Substitutions in a minibinder against a ThiS family protein

The starting design was a helical minibinder of 93 residues, modelled with its first two helices lying across the strands and loops of a ThiS family protein from Candidatus Methanofastidiosa. All structures and binding effects described here were computed, not measured.

Target sequence: MKILYFGDLKDITLKREEDIEVESIKISDLKNLLSEKYPPLKESFLNDEVRIIVNGKDYSFTGGDKTLISKGFEIALFSPVGGG

Starting binder sequence: SELRARIAIVLNYAFENFSGEDAYEDLQYFIKYILKSYYERRDEVGYSPEEVLDAILEVLREALEEEGDPAILRLIEWIEETGSVEEIIASYR

Backbone model:
């Protein structure tokens, strides 16, 4: 599974993309993993400030936090700066 | 159409997040991501690669008319000059 970091997120993660090897997890699980790895993201995820796109679709169309993601998925994340 | 609405939602996120000098490059990379994602799953999503590209152009043209952003104009020109989804995706990273 590949994570793409857009906008100011690149300044937090210091990378444009990252591979995560998992079989199947929920978006909520991904939020927890990334919050542990990058502590500055924790509050942004808790406040629903990060836009999440699953294989080109907004995650609200795929099941929100319950969306199942797995190997071969590409998840795009947008800046935590200001909500929508 | 439903496709156009879905494309508009994700492109509007990009418009909100990408401004200033580097907006063009970030938006271009994001458009490549969208096209690649729909292309790779085209048997599942029910849209041709050309339908997705057309939806992106529609959203960009509407945004250009509303704001007149030079970065959006450059994106439209880039897509029209390249002319094919497969060539756009080939330049993805």
């Amino acid at each position: 599974m590949k994570i793409l970091y857009f906008g100011d997120l690149k300044d937090i993660t210091l990378k444009r993309e990252e591979d995560i090897e998992v079989e199947s997890i929920k978006i909520s699980d991904l939020k927890n993993l990334l919050s542990e790895k990058y502590p500055p993201l924790k509050e942004s995820f808790l406040n629903d400030e990060v836009r999440i796109i699953v294989n080109g679709k907004d995650y609200s169309f795929t099941g929100g936090d319950k969306t199942l993601i797995s190997k071969g998925f590409e998840i795009a994340l947008f800046s935590p700066v200001g909500g929508g | 159409s439903e496709l156009r609405a879905r494309i508009a939602i994700v492109l509007n996120y990009a418009f909100e997040n990408f401004s200033g000098e580097d907006a063009y490059e970030d938006l271009q990379y994001f458009i490549k991501y969208i096209l690649k994602s729909y292309y790779e799953r085209r048997d599942e999503v029910g849209y041709s690669p050309e339908e997705v590209l057309d939806a992106i152009l529609e959203v960009l043209r509407e945004a250009l008319e509303e704001e007149g952003d030079p970065a959006i104009l450059r994106l439209i020109e880039w897509i029209e000059e390249t002319g094919s989804v497969e060539e756009i995706i080939a330049s993805y990273r």

The binder's first helix ran past target F61, D58, R51 and F78. Its second set F30 against target F6, I53 and F78, while Y33 hydrogen-bonded to the target backbone around N55. Each trial was built on the reference, the best design so far, and compared with it. Substitutions always refer to the binder.

Trial 1 was Y13->L + N17->L, in the first helix. Y13 had touched target R51 and I53 and hydrogen-bonded to D58; N17 had touched F78 and bonded to the S79 backbone. With this pair, the binder was predicted to bind less avidly. Both leucines met target R51 and F78, but their side chains cannot hydrogen-bond, and the helix's earlier turns lost contacts with D58 and F61. Either loss may have mattered.

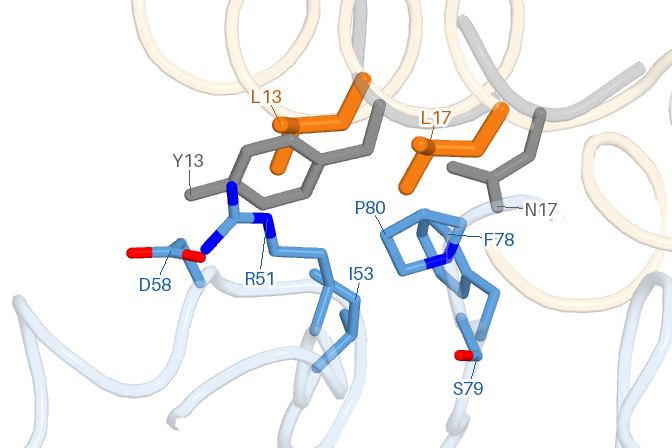
Y13->L + N17->L near target R51, D58 and F78, with old side chains gray, new ones orange and target residues blue. These views use one predicted model apiece and draw its polar contacts as dashes; only those that persist from model to model count as bonds in the text.

Trial 2 was S37->E + R93->F. S37, in the second helix, had rested against target N55, and the terminal R93 had formed a salt bridge with target E17. The changes left an about equally good binder in the prediction. E37 reached target G56 but sat near the like-charged E74, while F93 found no lasting partner. The terminal salt bridge was perhaps dispensable.

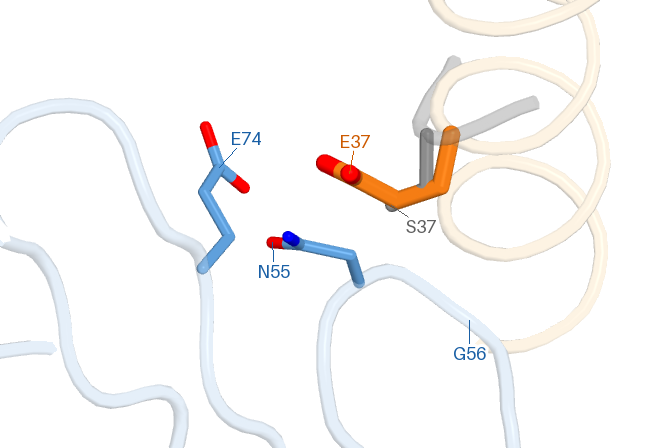
S37->E beside target N55, G56 and E74.

Trial 3 was Y29->F + F30->R, in the second helix. Both old rings had touched target F6, and F30 also I53 and F78. Predicted affinity fell sharply, and the variant could not be placed reliably on the target. Putting a charge into that hydrophobic patch was the likelier cause, though the substitutions were not separated.

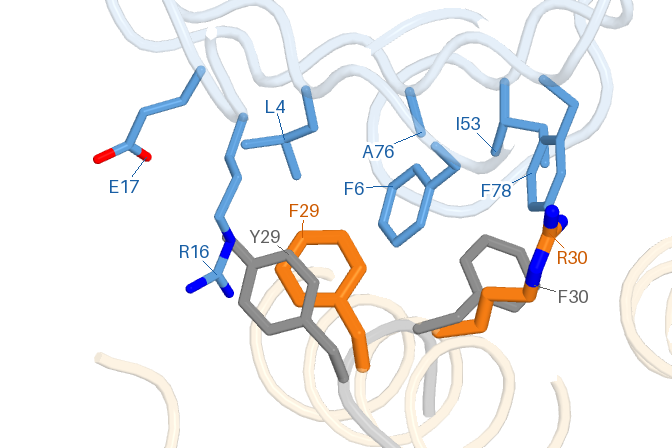
Y29->F + F30->R laid onto the earlier design's pose, near target F6, I53 and F78.

Trial 4 was R6->I + Y13->P + R93->H. R6 had touched target F61 close to the positive K57, Y13 had bonded to D58, and R93 had paired with E17. Computed binding went up. I6 lay against target K57, P13 against R51 and F78, and H93 made no stable contact. Relief of charge repulsion may have helped, as may proline's compact ring, and the bond to D58 was apparently not essential. All three were carried forward in the new reference.

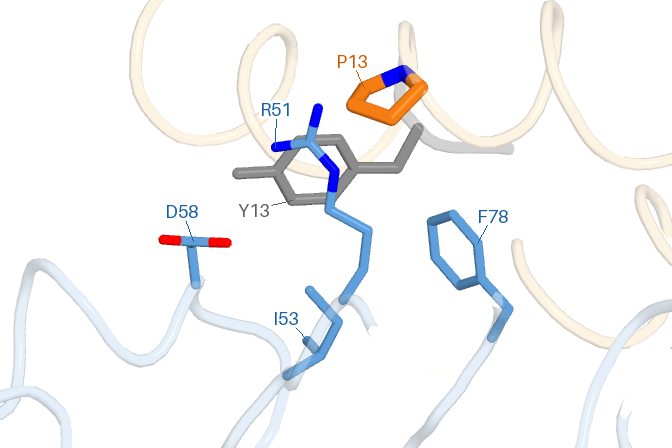
Y13->P among target R51, I53, D58 and F78.

Trial 5 was D26->V + Y38->L, in the second helix. D26 had formed salt bridges with target K10 and R16 and bonded to the G7 backbone; Y38 had covered G56. The variant was predicted to be a far worse binder than the reference, and no dependable arrangement emerged. Valine can replace none of aspartate's polar interactions, a plausible cause, although losing the tyrosine may also have contributed.

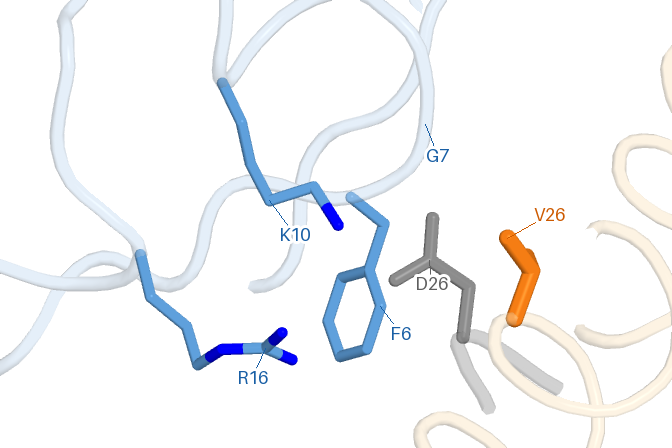
D26->V laid onto the earlier design's pose, near target G7, K10 and R16.

Trial 6 was F30->S + Y38->W. F30 had filled the patch formed by target F6, I53 and F78, with Y38 against G56. Binding dropped steeply, per the model. The binder shifted, S30 only grazed target F6 and F78, and W38 hardly met G56. Serine was probably too small and polar for the patch, and tryptophan's bulk may have added to the disturbance.

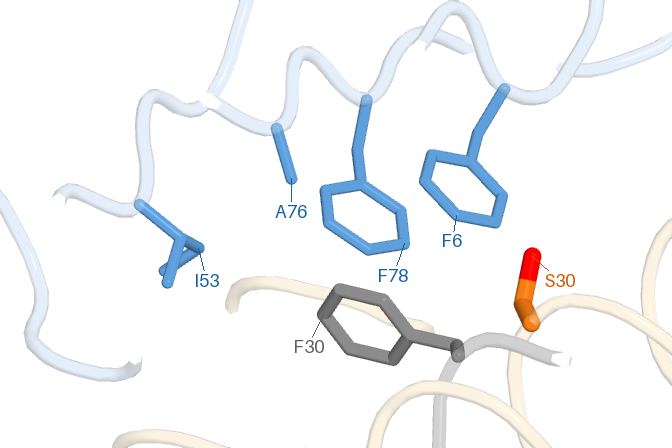
F30->S facing target F6, I53, A76 and F78.

Trial 7 was A14->E + D22->A. A14, in the first helix, had brushed target F78, and D22, in the second, had brushed K10. With these substitutions, the binder was expected to hold the target less tightly. E14 gained a salt bridge with target R51 and touched F78, but binder P13 and N17 lost F78, binder F18 lost F6, and A22 had no partner. The larger glutamate may have crowded its neighbours off the aromatic surface.

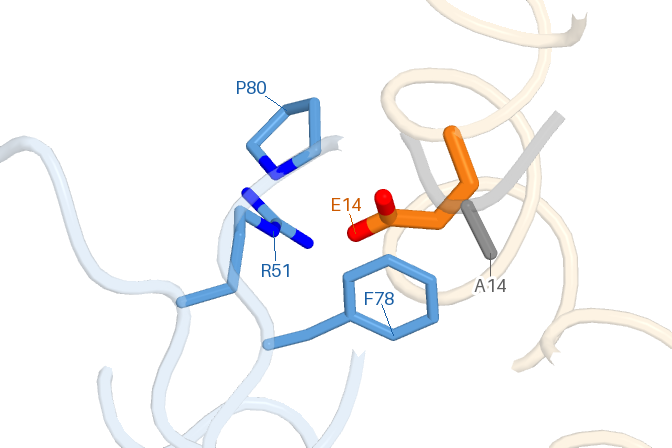
A14->E near target R51, F78 and P80.

Trial 8 was N17->L + F30->M. N17 had lain along target F78, S79 and P80, and F30 against F6, I53 and F78. The pair left predicted binding about as strong as before. L17 kept target F78 and P80, while M30 kept F6 and F78 but not I53. A sizeable nonpolar side chain seemed an adequate stand-in at 30, and leucine at 17 was not necessarily the problem in trial 1.

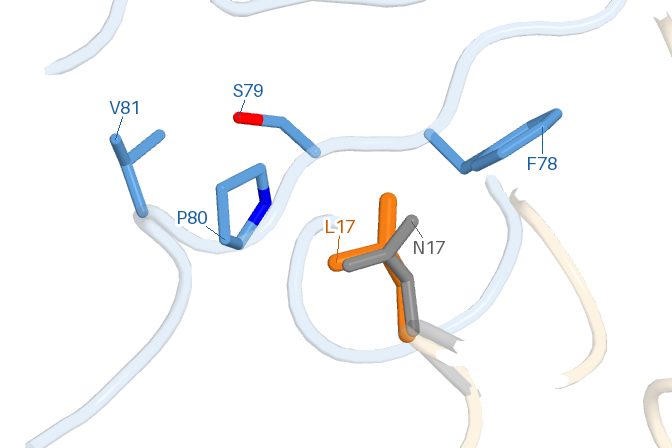
N17->L beside target F78, S79 and P80.

Trial 9 was V10->A + N17->A, in the first helix. V10 had touched target I53, K57 and D58, and N17 the stretch from F78 to P80. Modelled affinity rose. A10 made only light contacts, A17 retained target F78 and P80, and binder I6 and A14 gained F61 and F78 respectively. Smaller side chains, with alanine's liking for helices, may have let the helix settle better. This variant became the reference.

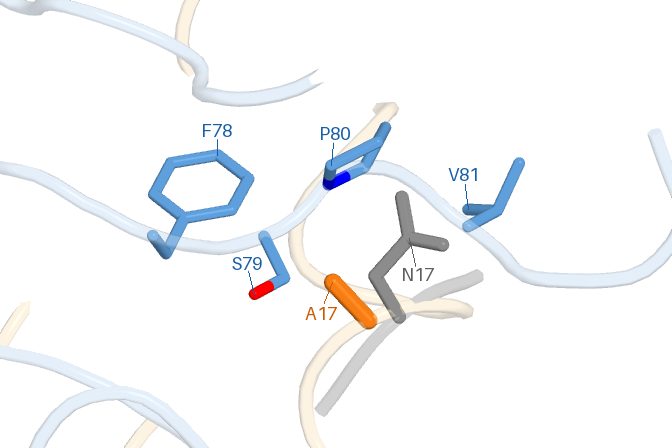
N17->A beside target F78, S79 and P80.

Trial 10 was P13->S + Y38->M. P13 had rested on target R51 and F78, and Y38 on G56. Predicted binding went down. S13 kept the same partners, but M38 left target G56 and only skimmed N55, to which binder R41 lost its hydrogen bond. This pointed tentatively to position 38, where a flat ring can lie closely over a glycine.

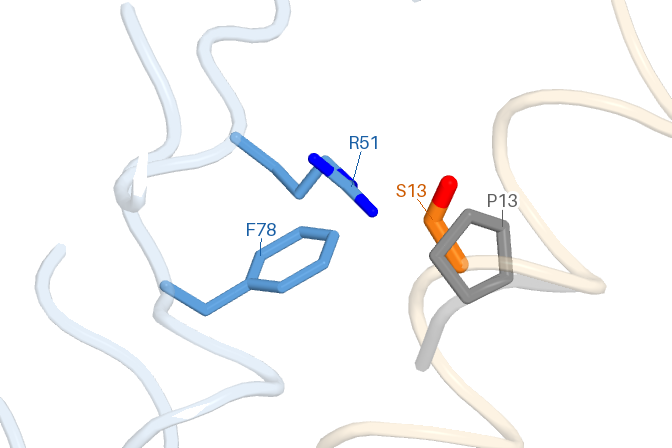
P13->S next to target R51 and F78.

Trial 11 was Y29->R + I89->V. Y29 had touched target F6, while I89, in the fifth helix, had no regular target contact. The variant was computed to be a better binder than the reference. R29 still met target F6, lay along R16 and hydrogen-bonded to the Y5 and R16 backbones. Binder D22 gained a salt bridge with K10, and binder D26 a bond to the G7 backbone. This network probably outweighed arginine's closeness to the positive K10 and R16, since V89 stayed out of contact. Both substitutions entered the reference.

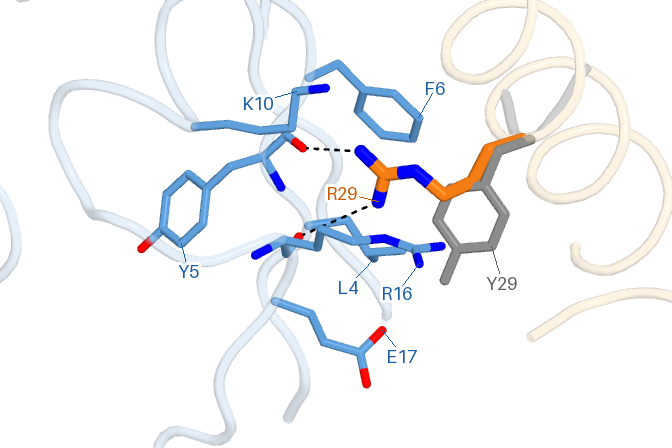
Y29->R among target Y5, F6, K10 and R16.

Trial 12 was I6->M + E16->T, in the first helix. I6 had touched target K57 and F61, and E16 nothing consistently. Binding held about steady in the model. M6 kept only F61 and T16 stayed clear of the target, suggesting that either nonpolar residue served at position 6.

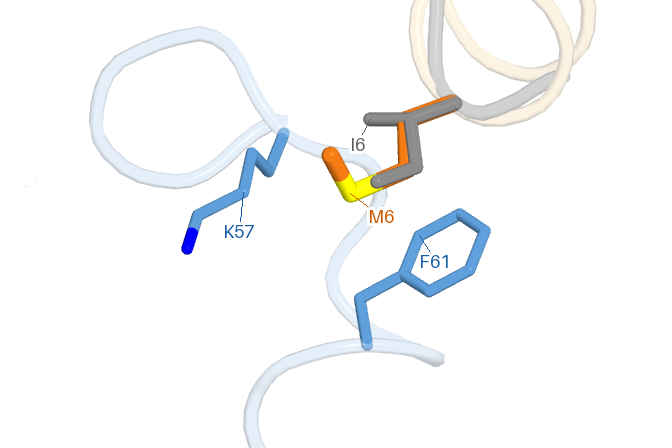
I6->M near target K57 and F61.

Trial 13 was P13->S + S19->H + E87->A. Of these, only P13 had steadily touched the target, at R51 and F78. With all three, the binder was predicted to bind much as before. S13 preserved those contacts, and the other two made none. Serine's acceptance here strengthened the suspicion that Y38->M had caused the decline in trial 10.

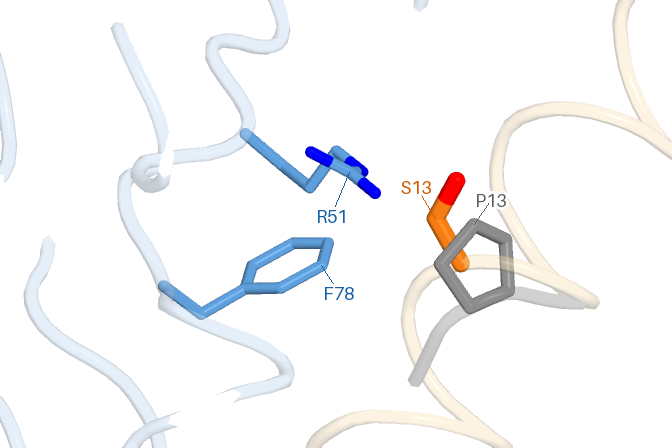
P13->S with target R51 and F78.

Trial 14 was F30->I + Y33->M. F30 had touched target F6, I53, A76 and F78. Y33 had nestled among L4, I53, G56, E74 and A76, bonding to the backbone at I53, N55, G56 and E74. The changes left a weaker binder, as modelled. I30 kept only F6 and F78, and M33 made glancing contacts without those bonds. Since methionine at 30 had been tolerated with similar contacts, losing tyrosine's ring and hydroxyl was the likelier cause.

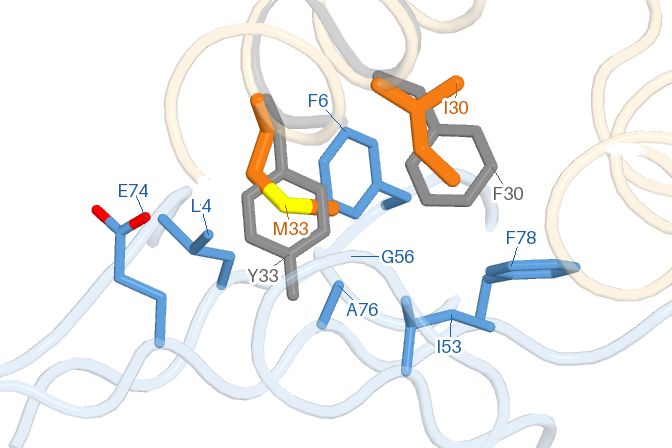
F30->I + Y33->M against target L4, F6, I53, E74 and F78.

Trial 15 was A17->F + S37->T. A17 had touched target F78 and P80, and S37 had touched N55. Expected affinity was essentially unchanged. F17 added target R51 and S79, and T37 bonded to the N55 and G56 backbones, while binder A14 lost F78. The extra contacts brought no clear gain, and the structure did not fully explain why.

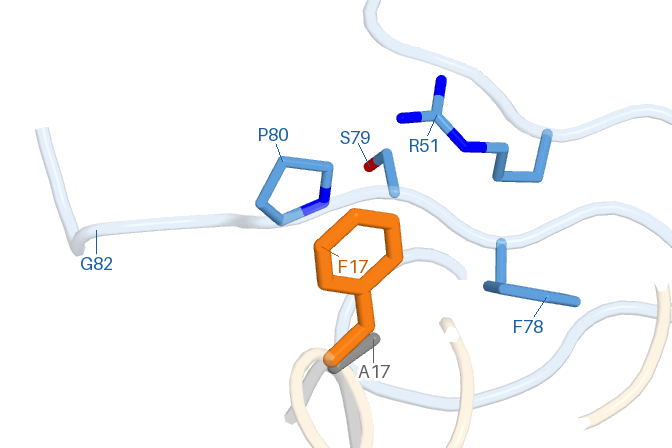
A17->F near target R51, F78, S79 and P80.

Trial 16 was R29->F + I34->M. R29 had bonded to the backbone of target Y5 and R16, while I34 had just reached G56. Computed binding declined. F29 touched target L4, F6 and R16 but could not make those bonds, and the D22 and D26 interactions gained in trial 11 disappeared. M34 remained marginal, so the lost polar network was the probable reason.

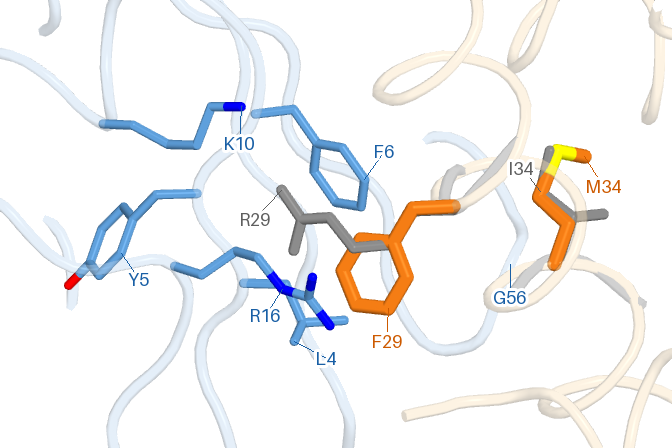
R29->F + I34->M near target Y5, F6, K10, R16 and G56.

The best design overall came from trial 11 and carried R6->I + V10->A + Y13->P + N17->A + Y29->R + I89->V + R93->H. It was predicted to bind far better than the starting design, with a confidently modelled interface.

Final binder sequence: SELRAIIAIALNPAFEAFSGEDAYEDLQRFIKYILKSYYERRDEVGYSPEEVLDAILEVLREALEEEGDPAILRLIEWIEETGSVEEIVASYH

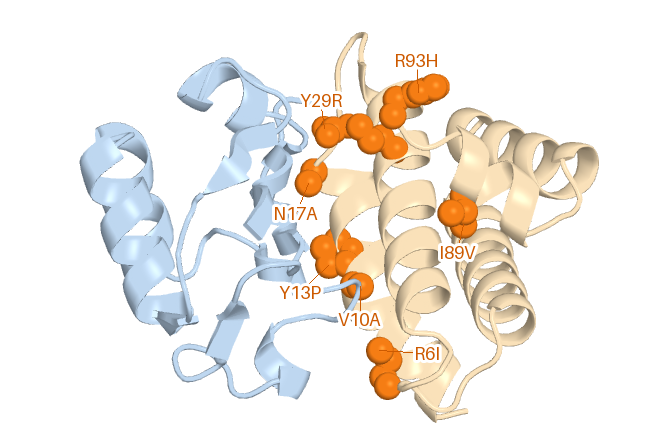
The final complex, with the target pale blue, the binder pale orange and side chains that differ from the start as orange spheres.

Although substitutions were always tested in groups, the predictions favored a consistent pattern. The second helix needed a large hydrophobic residue at 30 for target F6, I53 and F78, tyrosine at 33 for the backbone around N55, and probably tyrosine at 38 over G56. They also favored arginine over an aromatic ring at 29, to reach the Y5 and R16 backbones, with acidic residues at 22 and 26 facing target K10.

In the first helix, the predictions favored a nonpolar residue at 6 near target K57 and F61 and small residues at 10, 13 and 14, while 17 accepted alanine or something larger. They argued against charged or small polar residues at 30, removing the acid at 26 or the tyrosines at 33 and 38, and crowding target F78 from position 14, even to gain a salt bridge.